The target was DNA-directed RNA polymerase subunit omega from Staphylococcus epidermidis.

Target sequence: MLNPPLNQLTAKVNSKYLIATTAAKRARELDERRETALLDQYHSSKPVGKALEEIADGKIEPVVPKEYLG

Starting nanobody, numbered sequentially along the chain: QVKLEESGGGSVQAGGSLRLSCAASGHTFSLIGMGWFRQVPGKEREGVARIDTDYGITWYADSVRDRFTISQDNAKNTVYLQMNSLKLEDTAIYYCTLLTAVLTRKYKLEVVWGQGTQVTVSS

Co-folded model of the target and the binder:
Amino acid sequence: MLNPPLNQLTAKVNSKYLIATTAAKRARELDERRETALLDQYHSSKPVGKALEEIADGKIEPVVPKEYLG
Amino acid sequence: QVKLEESGGGSVQAGGSLRLSCAASGHTFSLIGMGWFRQVPGKEREGVARIDTDYGITWYADSVRDRFTISQDNAKNTVYLQMNSLKLEDTAIYYCTLLTAVLTRKYKLEVVWGQGTQVTVSS
């Protein structure tokens, strides 16, 4: 029963799902390695919020390489 | 830089099994996921299976669903492809892939490709 949900995501929502998981990973990286910050100042105090600010400022390119979208 | 080392390819009779392995080495803080593509000479590469590194979420092409299983080790820098019930149509060069982020002025997603390993299925 649970097999279909992930595979259904691959066809039409894969890039949005991947963008969301990328933000979570970026939040962890930023929390662990503050020197990698892409903005001078952040309004959010939480790592995920900071990653979302980087996305909004255009510092994160959420485009999956064409080859990987198979 | 990140490098991929593939192993486990070879020849097998139809109905048989093979297990491919791929180890990523180098700096992997930005590792998003790993996967496998395959290519029959003269045709376009096609995705076979992918796994998200942190959450273990998997994807499979319809042609291999229920026959192939992708998994990763506890360190999450080695991925395996268990290929069961192999068919003649599975004959191809199999490429390990790694989706990673590159940080310069922007945070970009890039794919790292292995050298490929031949899988040959015969009757």
């Amino acid at each position: 029963m649970l097999n279909p949900p992930l595979n259904q995501l691959t066809a039409k929502v894969n890039s949005k799902y991947l963008i969301a998981t990328t933000a979570a990973k970026r939040a962890r990286e930023l929390d662990e390695r503050r020197e990698t910050a892409l903005l001078d100042q952040y309004h959010s105090s939480k790592p995920v919020g900071k990653a979302l600010e980087e996305i909004a400022d255009g510092k994160i390119e959420p485009v999956v390489p064409k080859e990987y979208l198979g | 830089q990140v490098k991929l080392e593939e192993s486990g390819g070879g020849s097998v009779q139809a109905g048989g099994s093979l297990r491919l392995s791929c180890a990523a080495s180098g700096h992997t803080f930005s590792l998003i996921g790993m996967g496998w593509f395959r290519q029959v000479p003269g045709k376009e590469r096609e995705g076979v299976a992918r796994i998200d590194t942190d959450y273990g979420i998997t994807w499979y092409a319809d042609s291999v669903r229920d026959r192939f299983t992708i998994s990763q080790d506890n360190a999450k820098n080695t991925v395996y492809l268990q290929m069961n019930s192999l068919k003649l149509e599975d004959t191809a060069i199999y490429y390990c892939t790694l989706l990673t982020a590159v940080l310069t002025r922007k945070y970009k997603l890039e794919v790292v490709w292995g050298q490929g390993t031949q899988v040959t299925v015969s009757s």

All structures and effects on binding described here came from computational prediction, and none was measured.

## Mutant 1

The p.Arg50Thr, p.Thr58Val and p.Trp59Thr variant showed poorer predicted binding than the starting design, which stayed the baseline. In CDR2, Arg50 had packed against target Tyr68 and hydrogen-bonded to its backbone, Trp59 had rested on target Thr10, and Thr58 had only grazed target Asn7. The mutant could not be placed confidently, perhaps because threonine was too short to replace either large side chain.

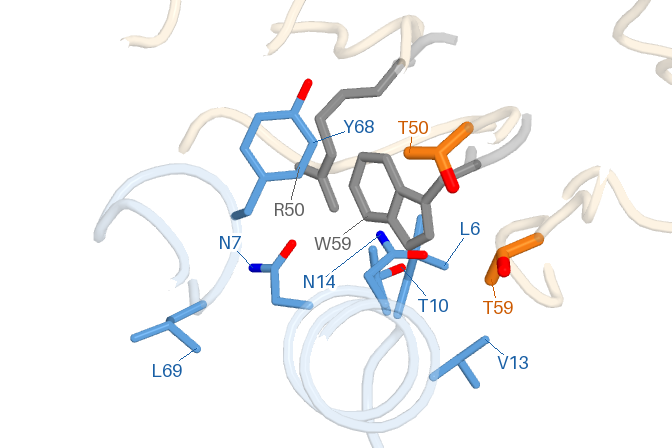
p.Arg50Thr and p.Trp59Thr near target Thr10 and Tyr68, with old side chains gray, new ones orange and target residues blue. Only one of the repeated predictions is pictured each time, with dashes for its possible hydrogen bonds; the description keeps to bonds found in a majority of the models.

## Mutant 2

With p.Asp52Glu, p.Leu103His and p.Lys108Ile, the predicted outcome was a looser binder than the baseline. In CDR3, Leu103 had packed against target Thr36 and Leu38, and Lys108 against target Glu61; Asp52 in CDR2 had no steady partner. No reliable pose emerged. Histidine made a greasy contact more polar and isoleucine removed a positive charge beside an acid, so either could have contributed.

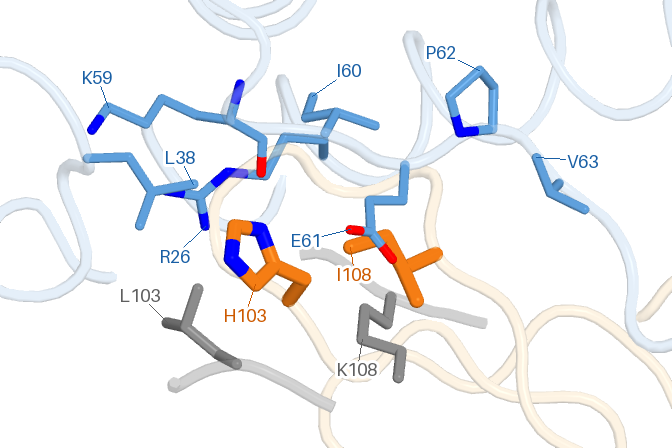
p.Leu103His and p.Lys108Ile, overlaid on the earlier pose, near target Leu38 and Glu61.

## Mutant 3

With p.Ser30His, p.Gly33Ile and p.Arg50Leu in place, predicted binding fell. Ser30 in CDR1 had hydrogen-bonded to target Glu29, while Gly33 lay at the edge of target Tyr68. The new arrangement was uncertain. Leucine could not reproduce Arg50's hydrogen bond, and the bulkier residues at 30 and 33 may have crowded the interface.

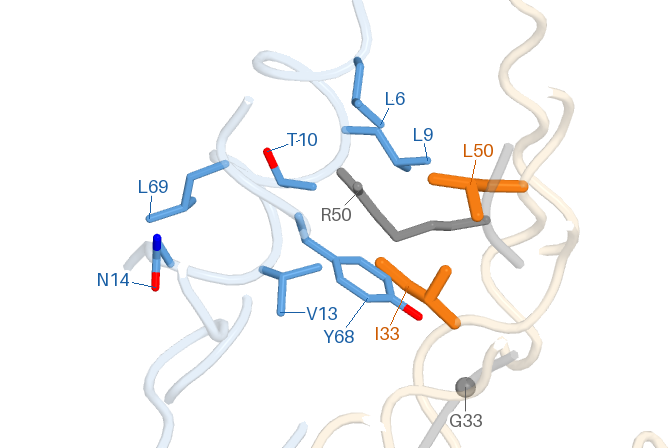
p.Arg50Leu and p.Gly33Ile near target Tyr68 and Leu69.

## Mutant 4

For p.Ile32Asp and p.Tyr107Met, the model expected binding to fall. Ile32 in CDR1 had packed against target Lys25. Tyr107 in CDR3 had nestled among target Thr22, Arg26, Glu29 and Ile60, hydrogen-bonding to Glu29 while its backbone paired with target Lys59 and Glu61. The mutant found no convincing pose. Methionine lacked both ring and hydroxyl, and aspartate, although opposite in charge to Lys25, offered little nonpolar surface.

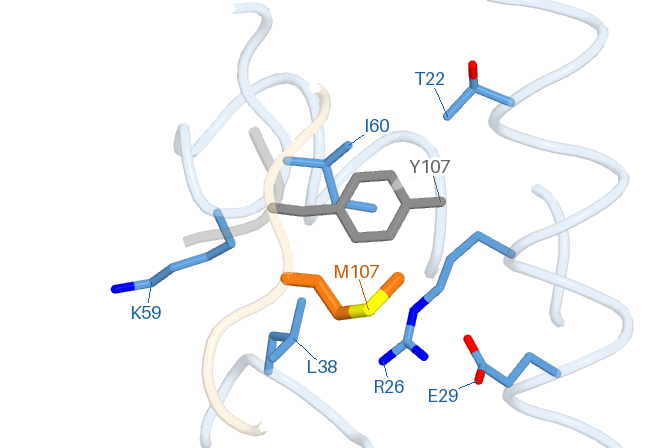
p.Tyr107Met near target Thr22, Arg26, Glu29 and Ile60.

## Mutant 5

For this binder, p.Gly33Phe, p.Ile57Leu and p.Tyr107Pro together hindered predicted binding and left the pose unresolved. Ile57 in CDR2 had packed against target Leu6 and Tyr17, and leucine was a modest change there. Proline was the stronger suspect, since it removed both the Tyr107 ring and the amide hydrogen available for backbone pairing. Phenylalanine at 33 may also have lacked room.

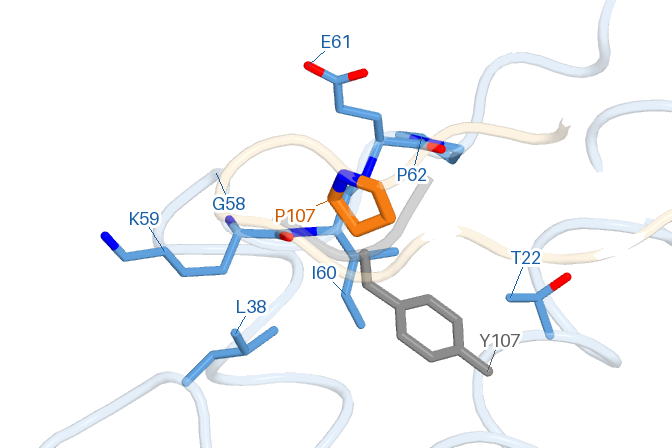
p.Tyr107Pro, overlaid on the earlier pose, near target Lys59, Ile60 and Glu61.

## Mutant 6

The p.Ile32Phe and p.Arg50Tyr variant showed better predicted binding and became the baseline. Where Ile32 had packed only against target Lys25, Phe32 also reached Leu18 and Thr22, suggesting that a ring covered this helical surface better. Tyr50 gave up the hydrogen bond to target Tyr68 but packed against it and Leu9.

The pose shifted as well. Binder Phe29 gained packing with target Thr36, binder Leu109 with target Leu18, and binder Thr97 hydrogen-bonded to target Tyr68, while binder Ile57 lost its packing on target Tyr17. Neither substitution could be credited alone.

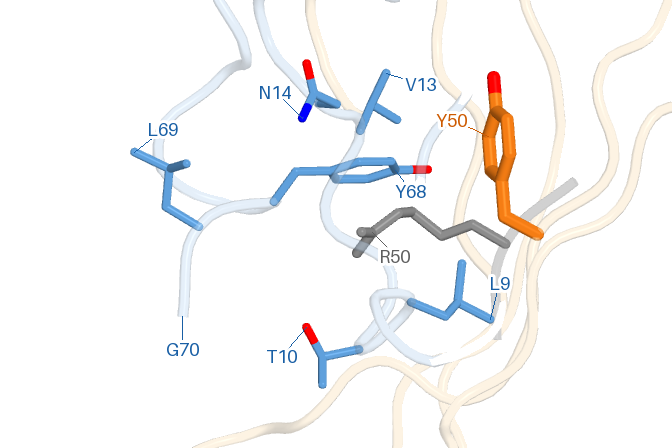
p.Arg50Tyr near target Leu9 and Tyr68.

## Mutant 7

With p.Phe32Tyr, p.Ile57Pro and p.Lys108Gly, the predicted outcome was a much looser binder, with no dependable pose. Tyrosine added a hydroxyl where Phe32 had lain against target Leu18, Thr22 and Lys25, and glycine removed Lys108's packing on target Glu61. Ile57 had only skimmed target Tyr17, but proline could have distorted CDR2.

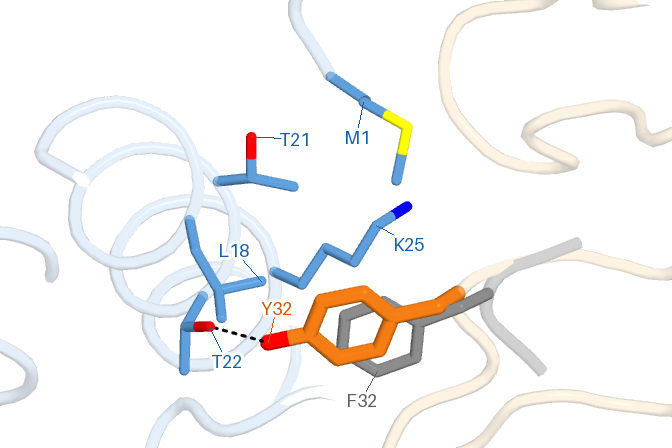
p.Phe32Tyr near target Leu18, Thr22 and Lys25.

## Mutant 8

With p.Tyr50Phe, p.Leu98Phe and p.Leu109Ile in place, predicted binding fell sharply. Tyr50 had packed against target Leu9 and Tyr68. In CDR3, Leu109 had packed against target Leu18 and Pro65, and Leu98 had just brushed Tyr68. The old contacts did not explain why fairly conservative changes left the complex unresolved, though extra bulk at 98 or altered branching at 109 might have strained the loop.

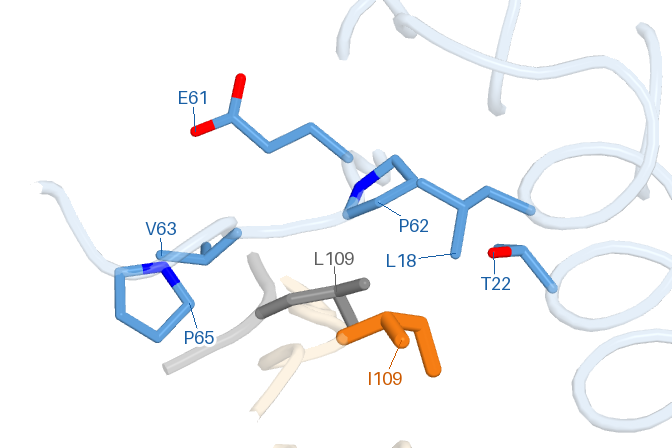
p.Leu109Ile near target Leu18 and Pro65.

## Mutant 9

For p.Leu31Trp, p.Asp52Ile and p.Trp59Val, the model expected binding to fall steeply. Leu31 in CDR1 had hydrogen-bonded through its backbone to target Lys25, Asp52 had lightly touched target Tyr17, and Trp59 had packed against target Leu9. No trustworthy placement was found. Valine probably could not span the gap left by Trp59, and tryptophan at 31 may have displaced the backbone.

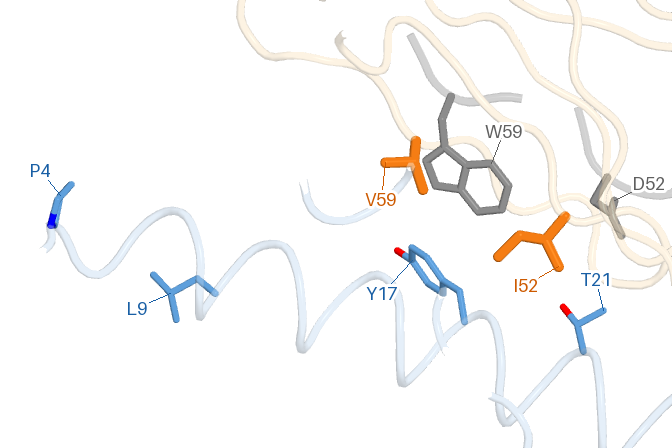
p.Trp59Val and p.Asp52Ile near target Leu9 and Tyr17.

## Mutant 10

For this binder, p.Phe29Trp, p.Ser30Ile and p.Thr97Phe together greatly hindered predicted binding. Phe29 in CDR1 had packed against target Glu29, Arg33 and Thr36. Ser30 had hydrogen-bonded to target Glu29, and Thr97 in CDR3 to target Tyr68. All three replacements were larger and two removed hydroxyls, so crowding or lost hydrogen bonds could explain why the pose became uncertain.

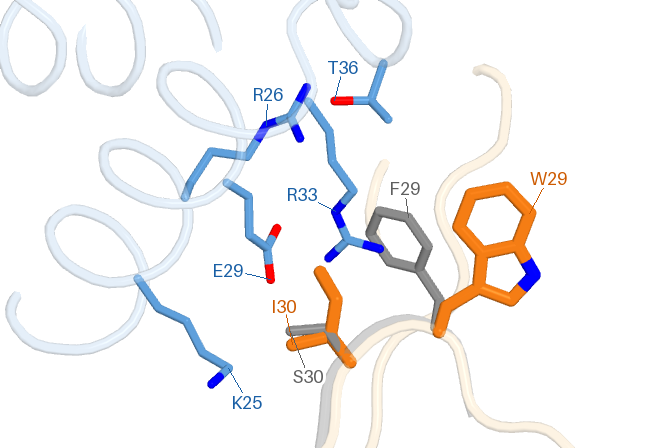
p.Phe29Trp and p.Ser30Ile, overlaid on the earlier pose, near target Glu29, Arg33 and Thr36.

## Mutant 11

The p.Leu31Glu, p.Leu98Met and p.Tyr107Ile variant showed much poorer predicted binding and no settled pose. Leu31 had bonded to target Lys25 through its backbone, and Leu98 had hardly met the target. The most evident loss was Tyr107, since isoleucine could neither hydrogen-bond to the side chain of target Glu29 nor offer a flat ring to Arg26.

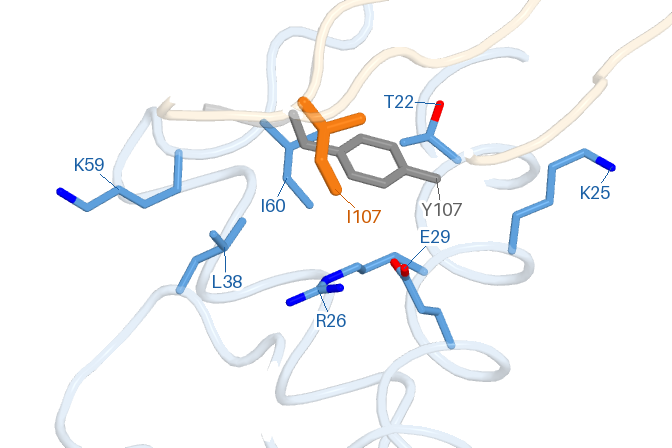
p.Tyr107Ile near target Arg26, Glu29 and Ile60.

## Mutant 12

With p.Asp54Gly, p.Leu103Tyr and p.Arg105Pro, the predicted outcome was a far looser binder that could not be positioned reliably. Glycine removed the salt bridges from Asp54 in CDR2 to target Lys25 and Arg28. Tyrosine may have been too large for Leu103's spot against target Thr36 and Leu38. Arg105 had only grazed target Leu38 and Lys59, but proline could have bent CDR3.

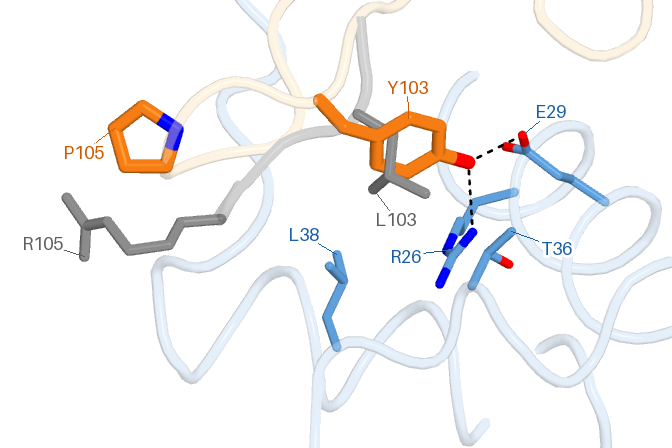
p.Leu103Tyr and p.Arg105Pro near target Thr36 and Leu38.

## Mutant 13

With p.Phe29Tyr and p.Thr53Ser in place, predicted binding fell. Phe29 had packed against target Glu29, Arg33 and Thr36, whereas Tyr29 kept no steady contact. In CDR2, Ser53 just touched target Lys25, where Thr53 had had no steady partner. The lost packing at 29 was the likelier cause, at least in this baseline's pose.

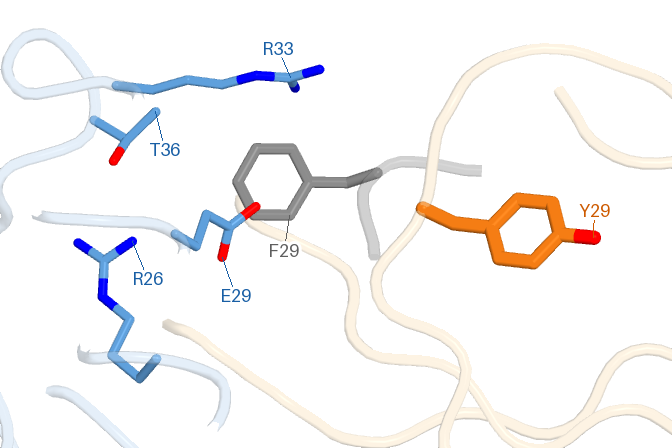
p.Phe29Tyr near target Glu29, Arg33 and Thr36.

## Mutant 14

For p.Asp52Ser and p.Leu103Lys, the model expected binding to fall a long way, and it offered no firm pose. Asp52 had been only lightly touching target Tyr17. Lysine put a charge where Leu103 had packed against target Thr36 and Leu38. Together with the histidine and tyrosine mutants, this hinted at a preference for a compact nonpolar residue there, although other substitutions accompanied each.

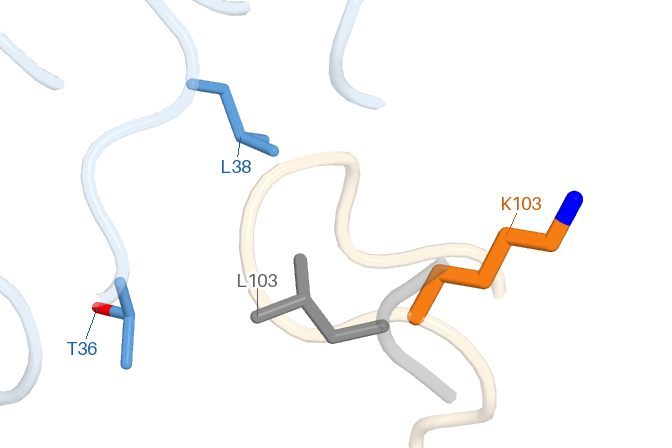
p.Leu103Lys, overlaid on the earlier pose, near target Thr36 and Leu38.

## Mutant 15

For this binder, p.Phe29Tyr, p.Tyr50Arg and p.Arg105Gly together helped predicted binding, and all three entered the baseline. The restored Arg50 traded packing on target Leu9 for packing on Tyr68 and Leu69 and hydrogen bonds to their backbones, a good fit for a long donor side chain. Gly105 gave up only marginal contacts. Tyr29 packed against target Glu29 and Thr36, unlike in mutant 13, so its behavior apparently depended on context.

The pose moved again. The backbone of binder Met34 hydrogen-bonded to target Tyr68, framework Phe37 met target Gly70, and binder Ile57 met target Pro5. Binder Thr97 lost its bond to Tyr68, and binder Leu109 its packing on target Pro65.

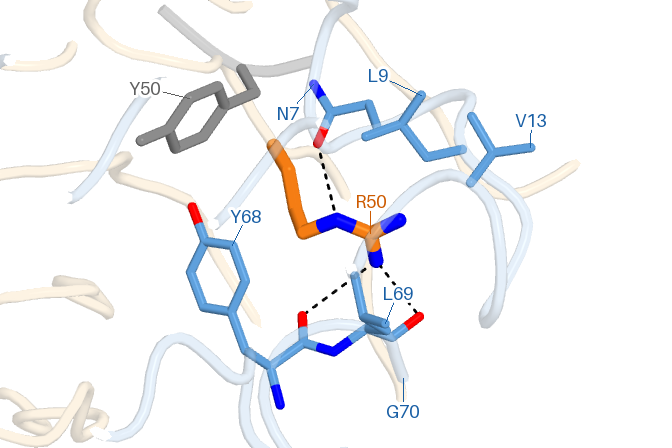
p.Tyr50Arg near target Tyr68, Leu69 and Gly70.

## Mutant 16

The p.Phe32Leu, p.Arg50Met and p.Tyr107Phe variant showed far poorer predicted binding, and its placement was unclear. Leucine offered less surface than Phe32, which had covered target Leu18, Thr21, Thr22 and Lys25. Methionine could not replace Arg50's hydrogen bonds to the target backbone, and Phe107 lacked the hydroxyl for target Glu29. Any of these losses could have mattered.

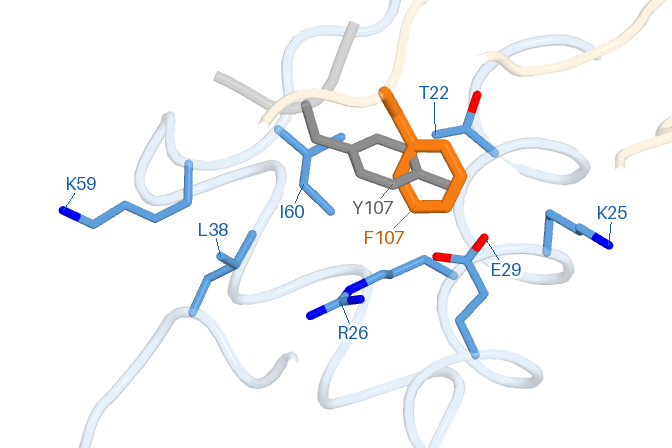
p.Tyr107Phe near target Arg26, Glu29 and Ile60.

## Mutant 17

With p.Thr53Ser, p.Tyr55Asn and p.Lys108Arg, the predicted outcome was a tighter binder, which became the baseline. In CDR2, Tyr55 had only brushed target Asn3, whereas the smaller Asn55 hydrogen-bonded to target Tyr17. That bond was the most plausible gain, though it was not isolated. Position 53 made no steady contact before or after, Arg108 touched target Glu61 more lightly than Lys108 had, and binder Ile57 lost target Pro5.

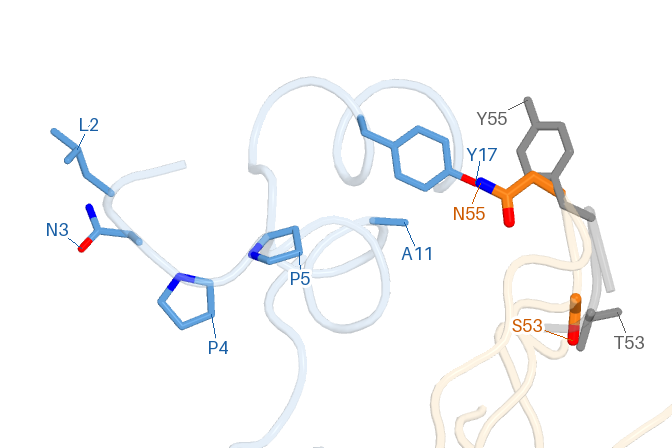
p.Tyr55Asn and p.Thr53Ser near target Asn3 and Tyr17.

## Mutant 18

With p.Phe32Ile, p.Asp52Glu and p.Asp54Asn in place, predicted binding dropped steeply and no clear pose remained. Isoleucine removed the ring lying on target Leu18, Thr22 and Lys25. Asp52 was by now hydrogen-bonded to target Tyr17, and the longer glutamate may have overshot it. Asparagine kept the size of Asp54 but not the charge for its salt bridge with Lys25.

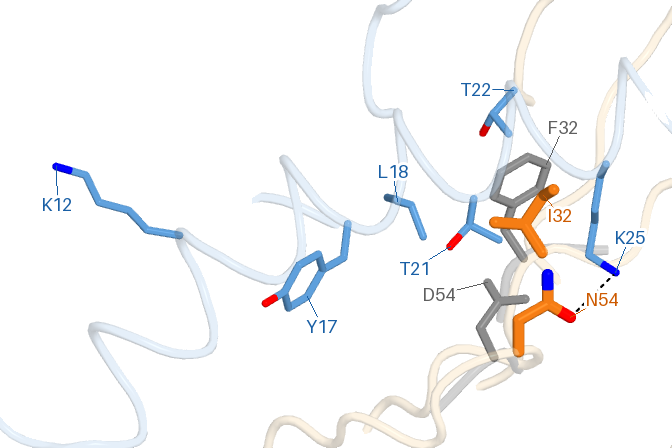
p.Phe32Ile and p.Asp54Asn near target Leu18, Thr22 and Lys25.

## Mutant 19

For p.Tyr29Arg, p.Ile57Val and p.Tyr107Phe, the model expected binding to fall sharply, and the complex was left unresolved. Ile57 had no steady contact to lose. Arginine replaced a ring that had packed against target Glu29 and Thr36, bringing positive charge near target Arg33. Phe107 again lacked the hydroxyl for Glu29, a loss shared by every substitution tried at 107.

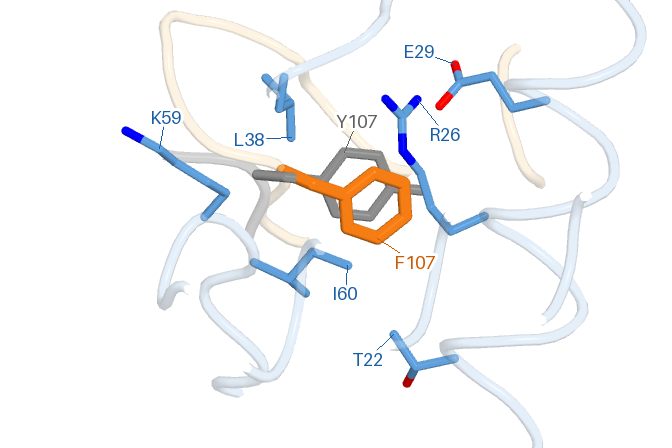
p.Tyr107Phe near target Thr22, Arg26, Glu29 and Ile60.

## The overall best design

Mutant 17 was the best design, carrying p.Phe29Tyr, p.Ile32Phe, p.Thr53Ser, p.Tyr55Asn, p.Arg105Gly and p.Lys108Arg relative to the start. Its predicted binding was far better than the starting nanobody's, although the interface was modelled with only moderate confidence.

Final sequence: QVKLEESGGGSVQAGGSLRLSCAASGHTYSLFGMGWFRQVPGKEREGVARIDSDNGITWYADSVRDRFTISQDNAKNTVYLQMNSLKLEDTAIYYCTLLTAVLTGKYRLEVVWGQGTQVTVSS

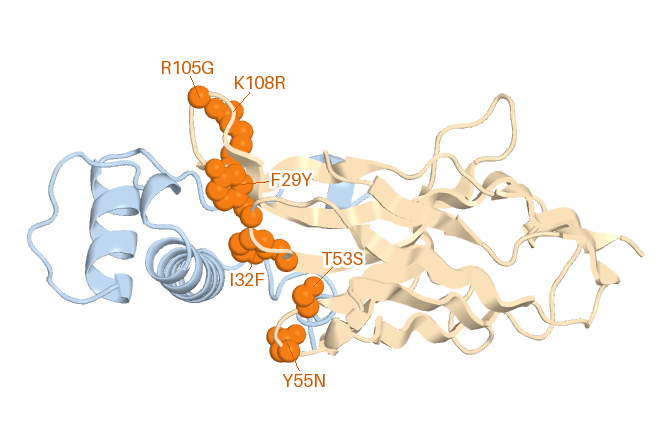
The final complex, with the target pale blue, the binder pale orange and side chains that differ from the start as orange spheres.

## What the predictions favored

Along the target's helical face, the predictions favored phenylalanine at binder position 32 over Leu18, Thr22 and Lys25, with binder Asp54 supplying a negative charge for Lys25. They favored binder Ser30 and Tyr107 as hydroxyl partners for target Glu29, a ring at binder 29 against target Thr36, and short polar residues, Asp52 and Asn55, facing target Tyr17.

Beside target Lys59 to Glu61, the favored binder kept Tyr107's backbone pairing and a salt bridge from Lys106 to Glu61, with Leu103 against target Leu38. The target's C-terminal stretch, Val63 to Gly70, was met by binder Leu99, Leu109, Val111 and framework Phe37. Binder Arg50 bonded to the backbone there and framework Trp113 to target Glu67, though tyrosine also served at 50 in a different pose.

The predictions disfavored mutants that replaced Tyr107, Phe32 or Leu103, neutralized Asp54, shrank Trp59, added bulk at 30 or 33, or put proline into the binding loops. Every mutant combined substitutions, so these were patterns across designs, and no single residue's effect was established.